The target was the tRNA-binding domain of the phenylalanine–tRNA ligase beta subunit from Prochlorococcus marinus. The site comprised strands bearing hydrophobic side chains, neighbouring loops rich in polar groups, and a helical pair of glutamates.

Target sequence: SEQAKNVVIGFVEEITPHPNAEKLKVCSVDVGLPKKLSIVCGAPNVKAGFHVLVAKVGAYLSSKSLKIKLSNLRGVESEGMICSLEELGIESSNEGIEILEENEANIPPIGSNAV

Starting 80-residue minibinder: NEVSEEDLEKALEAFEIIKEAMENDEDADYDAYEKAVKKGRKEMGKSKFDNALIAAGKEYGGIDDDDDVQLLLIILRTPQ

The two are predicted to dock like this:
Amino acid sequence: SEQAKNVVIGFVEEITPHPNAEKLKVCSVDVGLPKKLSIVCGAPNVKAGFHVLVAKVGAYLSSKSLKIKLSNLRGVESEGMICSLEELGIESSNEGIEILEENEANIPPIGSNAV
Amino acid sequence: NEVSEEDLEKALEAFEIIKEAMENDEDADYDAYEKAVKKGRKEMGKSKFDNALIAAGKEYGGIDDDDDVQLLLIILRTPQ
Repeated sequence: SEQAKNVVIGFVEEITPHPNAEKLKVCSVDVGLPKKLSIVCGAPNVKAGFHVLVAKVGAYLSSKSLKIKLSNLRGVESEGMICSLEELGIESSNEGIEILEENEANIPPIGSNAV
Repeated sequence: NEVSEEDLEKALEAFEIIKEAMENDEDADYDAYEKAVKKGRKEMGKSKFDNALIAAGKEYGGIDDDDDVQLLLIILRTPQ
């Protein structure tokens, strides 16, 4: 599916404050491509140095009827979305985004399909 | 996701509070926002409430495109 095709393992390399919104962060995320993605994230649990689930531009999140696009979020471009398991349609409930180090012994390679 | 009209109406009150946080981050009443989200999630369950909230925004709140939905989802994560 479009969700399975465009949701990948990412690694959050840096986080900077969002210039226009105190509750948002701008994350530099490695998804296995030469260029890092810049992704706006509002999750209170986002941390640099950890692996996450990234919906790249083109992903469709059927649980939310949402196509992920290159977006402008409070004046900053966002090249994807860092996701929770709930947003990916997996029935486990969690708070905030999924951080793989908290739930898995073996982390799949950066850029590999997450679902 | 299919959202009943009853669920939509229950979510709309919370949406109006959350919309202020989406529009006025500097001046948003985050205490009211957190209470509205927690109450709705407690009453309906997290997934059902969050989906009803998105539907209410699309139906009544002027959320017309995917950028607005992405922002709403991002903001819904700020409460713990």

All structures and outcomes described here were computed, and none was measured. Each mutant was made from, and compared with, the best design up to that point, termed the parent sequence. Swaps always refer to the binder.

## Mutant 1: G40L + Q70F

Relative to the parent sequence, G40L + Q70F weakened the predicted interaction. The swaps added hydrophobic bulk to binder helices 2 and 4. Neither the starting design nor the mutant could be placed reliably on the target, so contacts offered no explanation. The swaps were dropped.

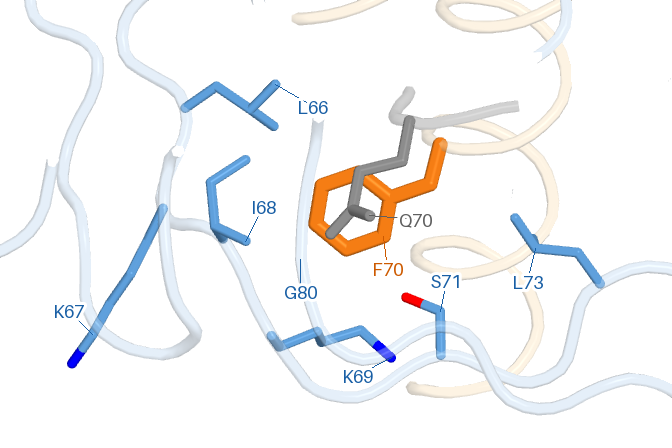
Q70F near target L66, I68 and L73, with the old side chain in gray, the new one in orange and target residues in blue. Only one of the repeated predictions is pictured each time, with dashes for its possible hydrogen bonds; the description keeps to bonds found in a majority of the models.

## Mutant 2: Q70I + L73G

The Q70I + L73G variant was predicted to be a weaker binder than the parent sequence and was discarded. Its placement was also uncertain. Glycine may have destabilised helix 4, but its effect could not be separated from that of the isoleucine.

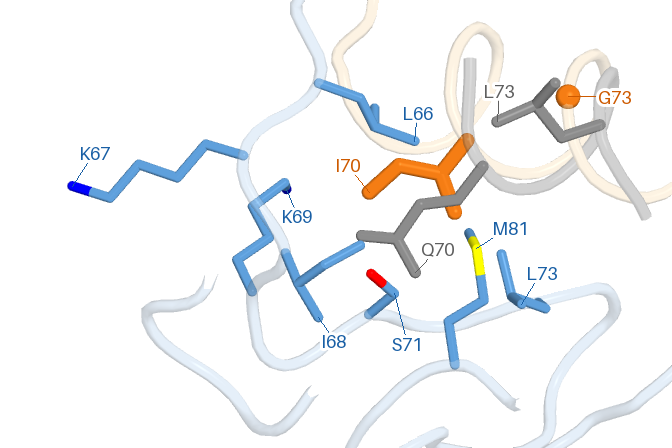
Q70I + L73G near target L66, I68 and M81.

## Mutant 3: L53V + R77Q

L53V + R77Q gave a large gain in predicted affinity, and the binder now adopted a well-defined position. Q77, in helix 4, lay against target G42 and A43, and hydrogen-bonded to their backbone, to that of target I82, and to target E87. V53, in helix 3, made no lasting contact.

A neutral amide, able to donate and accept hydrogen bonds, plausibly suited this backbone-lined spot better than the longer arginine, although neither swap was tested alone. The mutant became the parent sequence.

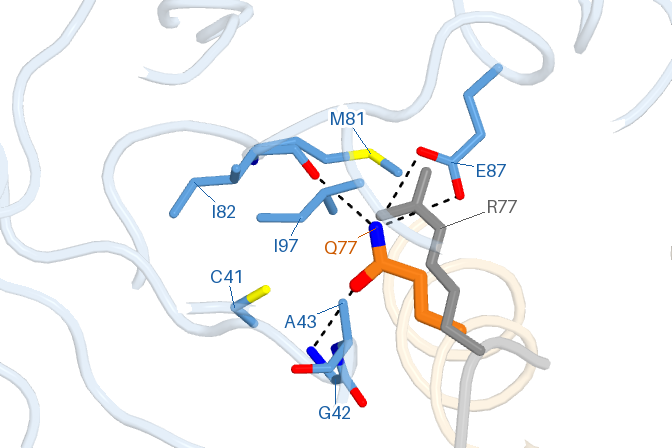
R77Q near target G42, A43, I82 and E87.

## Mutant 4: V3I + Q70H

Owing to V3I + Q70H, the modelled interaction was reinforced. Binder Q70 had rested on target L66 and I68, with hydrogen bonds to target S71 and the K69 backbone. H70 instead sat against target L66, L73 and M81, suggesting that a flat ring on this hydrophobic patch outweighed the lost bonds. Binder loop residue 3 made no persistent contact in either form, though an indirect contribution remained possible. Both swaps were kept.

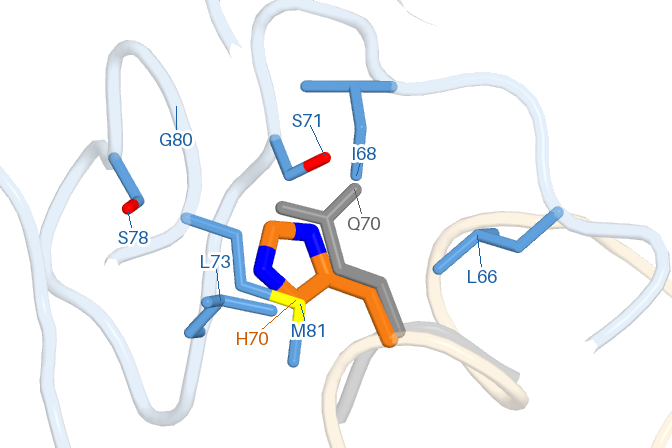
Q70H near target L66, L73 and M81.

## Mutant 5: V69A + I74M

Under V69A + I74M, the computed interface became much weaker. In helix 4, V69 had leaned on target L66, which alanine scarcely reached. Binder I74 had contacted target L24, whereas methionine met target C41 and M81. Reduced hydrophobic cover or the cost of ordering a flexible methionine could have been responsible. Neither swap was kept.

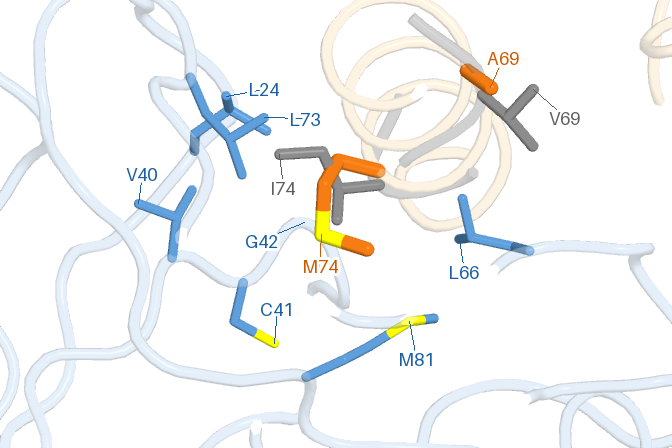
V69A + I74M near target L24, C41, L66 and M81.

## Mutant 6: E23M + D67A

E23M + D67A made the predicted interaction neither stronger nor weaker. Alanine removed the salt bridge from binder D67 to target K69 and the hydrogen bond to target S71. Its helix 4 neighbour D66 then paired with K69, perhaps compensating. Residue 23, in helix 1, only grazed target R74 before and after. The parent sequence was retained.

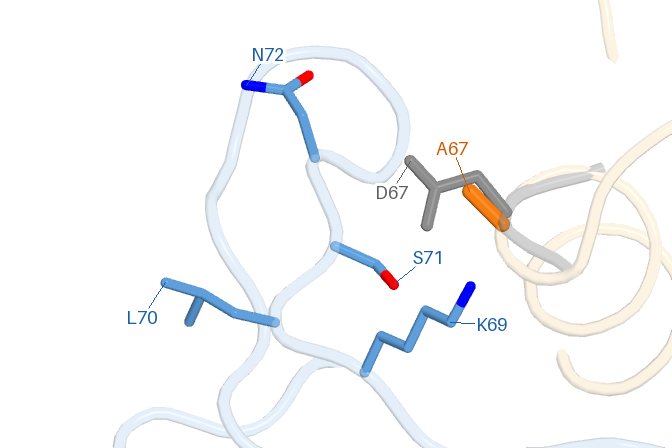
D67A near target K69 and S71.

## Mutant 7: V69F + I74W

The V69F + I74W variant was a far weaker binder in the prediction and was set aside. Binder residue 69 moved from target L66 to K67, I68 and K69, and binder residue 74 from target L24 to L73 and R74. Other contacts disappeared, including that of binder K46 with target S93. The aromatic rings were probably too large to let helix 4 sit as before.

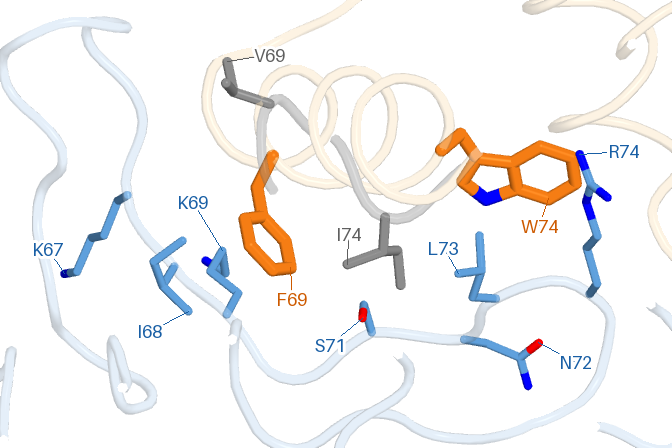
V69F + I74W near target K67, I68, L73 and R74, with the old binder superimposed on the new pose.

## Mutant 8: K46L + Q77N

For K46L + Q77N, the prediction was a loss in affinity. In helix 3, leucine still touched target E86 and S93 but could not preserve the lysine's salt bridge to E86. Binder N77 kept the hydrogen bond to target E87 and lost those to the backbone of G42, A43 and I82, presumably because it was one methylene shorter. Either loss could have mattered, and both swaps were dropped.

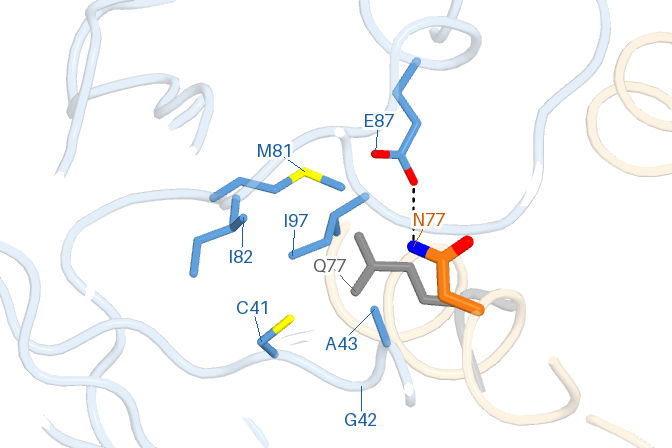
Q77N near target G42, A43, I82 and E87.

## Mutant 9: D66A + Q80L

With D66A + Q80L, the modelled interaction was essentially undisturbed. Binder residue 66 lost touch with target L66 but stayed against K69. At the binder's C terminus, Q80 had met only target P44, while leucine also reached N45, E95 and G96. The wider contact brought no net benefit, and the parent sequence stood.

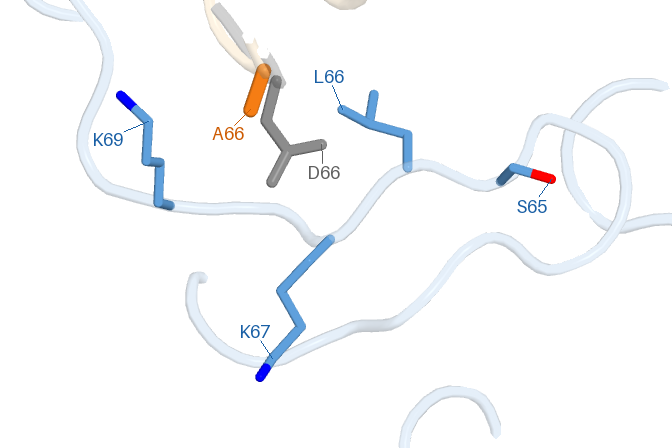
D66A near target L66 and K69.

## Mutant 10: Y33M + K48H

Under Y33M + K48H, the predicted interface became stronger. Neither position, in helices 2 and 3 respectively, engaged the target consistently before or after, so direct contacts did not explain the gain. An effect on the binder's own fold was conceivable. The mutant became the parent sequence.

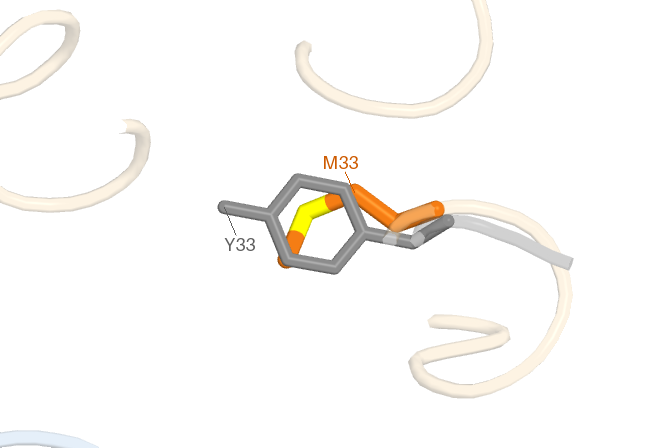
Y33M, with no target residue near enough to be drawn.

## Mutant 11: D7E + D27E

Relative to the parent sequence, D7E + D27E left the computed interaction about the same. Both swaps preserved negative charge, in helix 1 and a loop, at positions lacking stable target contact. They were not carried forward.

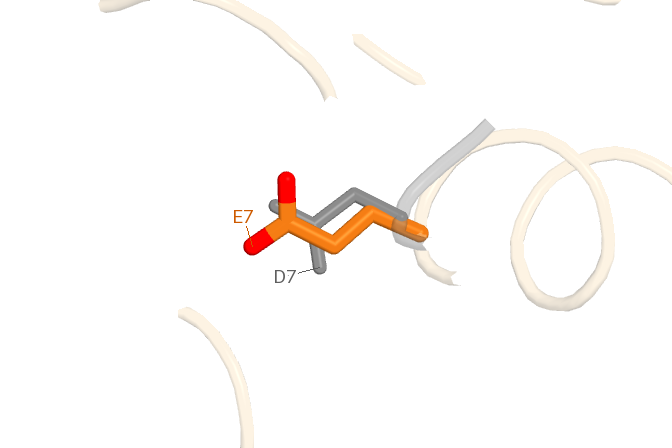
D7E, with no target residue in drawing range.

## Mutant 12: M22E + H70P

The M22E + H70P variant was predicted to bind far more weakly and was rejected. Proline retained the histidine's contact with target L66 but lost L73 and M81, and, lacking a backbone NH, may have distorted helix 4. Binder S47 also lost its backbone hydrogen bond to target S92.

In helix 1, M22 had only brushed target R74, to which E22 made a backbone hydrogen bond. Neither this nor a new salt bridge from binder E34 to target K23 made up the deficit.

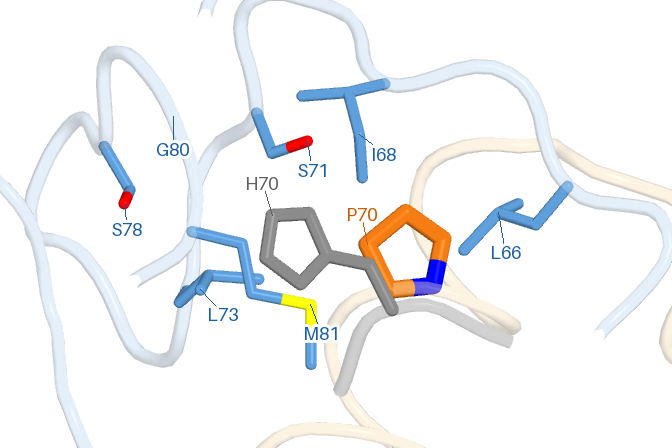
H70P near target L66, L73 and M81.

## Mutant 13: D31E + A55E

D31E + A55E made no real difference to expected affinity. These positions in helices 2 and 3 had no sustained target contact in either form. Binder D66 parted from target K69 at no evident cost. The parent sequence was unchanged.

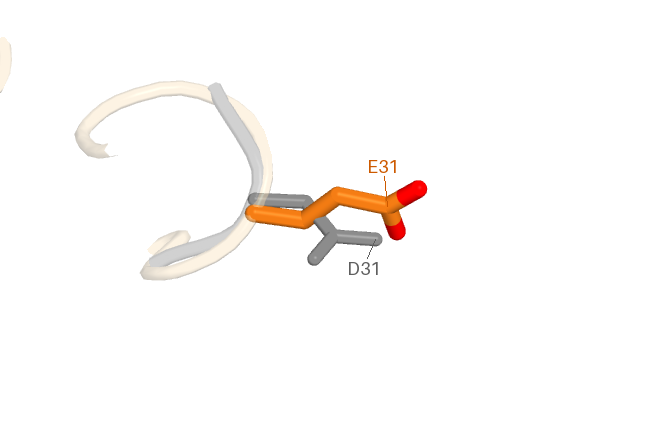
D31E, with no target residue close enough to appear.

## Mutant 14: I74V + P79V

After I74V + P79V, the modelled interaction was about as strong as before. Binder I74 touched target L24, C41 and M81 in this parent sequence, and the smaller valine kept L24 and C41. Binder loop residue 79 had no regular partner either way. The contact of binder D66 with target K69 and the bond from binder Q77 to the target A43 backbone lapsed. A β-branched aliphatic residue at position 74 apparently sufficed, but the swaps were not adopted.

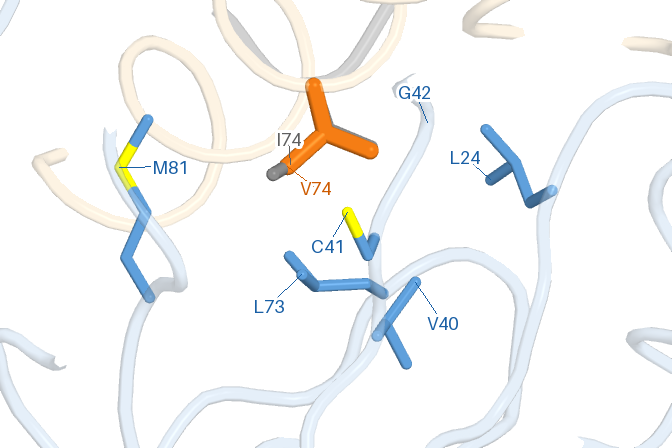
I74V near target L24, C41 and M81.

## Mutant 15: D66M + Q77Y

Under D66M + Q77Y, the predicted interface became much weaker. Binder Y77 still hydrogen-bonded to target E87, but lay against A43, P44 and G96 without the glutamine's bonds to the target backbone. Binder M66 gave up the aspartate's contacts with target L66 and K69. The links from binder K46 and S47 to target E86 and S92 also broke, suggesting that the bulky ring displaced helix 3, although the swaps were not tested separately. Both were discarded.

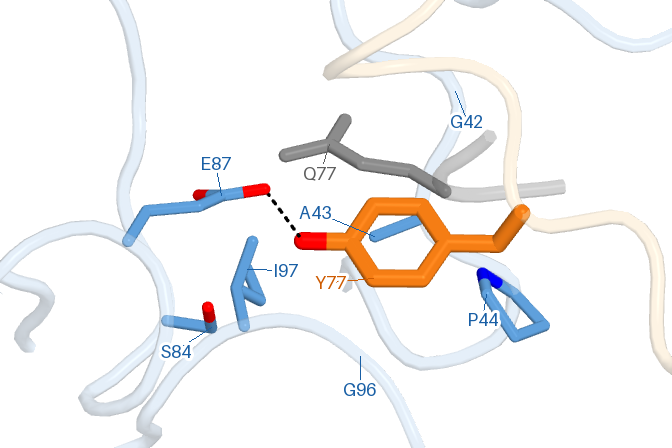
Q77Y near target A43, P44, E87 and G96.

## Mutant 16: G61E + D64T

G61E + D64T neither strengthened nor weakened the computed interaction. Both binder positions lay in a loop and formed no lasting target contact, before or after. The parent sequence was kept.

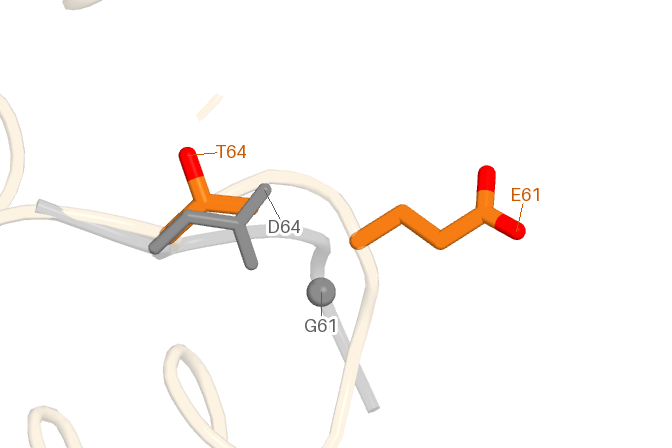
G61E + D64T, with the old binder superimposed on the new pose and no target residue near enough to be drawn.

## Mutant 17: E59K + I74V

The E59K + I74V variant was comparable to the parent sequence in predicted binding and was not adopted. The charge reversal in helix 3 involved no stable target contact. Valine again held target L24 and C41 while releasing M81, and binder D66 and Q77 lost the same contacts as in mutant 14.

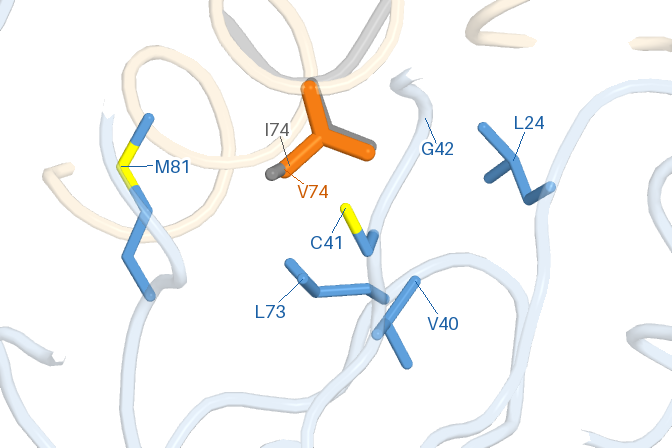
I74V beside target L24, C41 and M81.

## Final design and target preferences

The best design was mutant 10, carrying V3I + Y33M + K48H + L53V + Q70H + R77Q. It was predicted to bind far better than the starting design, through a confidently modelled interface.

Final sequence: NEISEEDLEKALEAFEIIKEAMENDEDADYDAMEKAVKKGRKEMGKSHFDNAVIAAGKEYGGIDDDDDVHLLLIILQTPQ

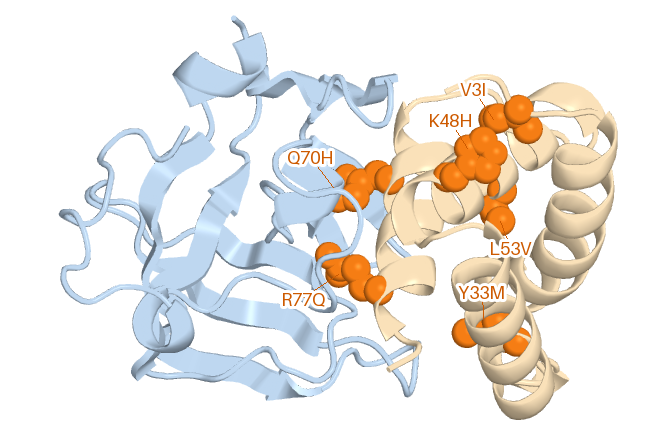
The final complex, with the target in pale blue, the binder in pale orange and side chains that differ from the start as orange spheres.

The predictions favoured an interface carried by binder helix 4. Glutamine was preferred at position 77, where it reached target E87 and the backbone of G42, A43 and I82. Histidine at position 70 covered target L66, L73 and M81, flanked by the aliphatic binder residues V69, L71 and L73. Position 74 accepted isoleucine or valine against target L24 and C41. In helix 3, K46 and S47 added polar links to target E86 and S92, while binder M33 and H48 were favoured as a pair without evident contact.

Binder D66 and D67 could each be replaced by alanine in the pairs tested, and most swaps away from the interface were neutral. With the caveat that swaps were always paired, the predictions argued against a shorter amide or a bulkier residue at binder position 77, proline at 70, alanine or phenylalanine at 69, methionine or tryptophan at 74, and loss of the positive charge at 46.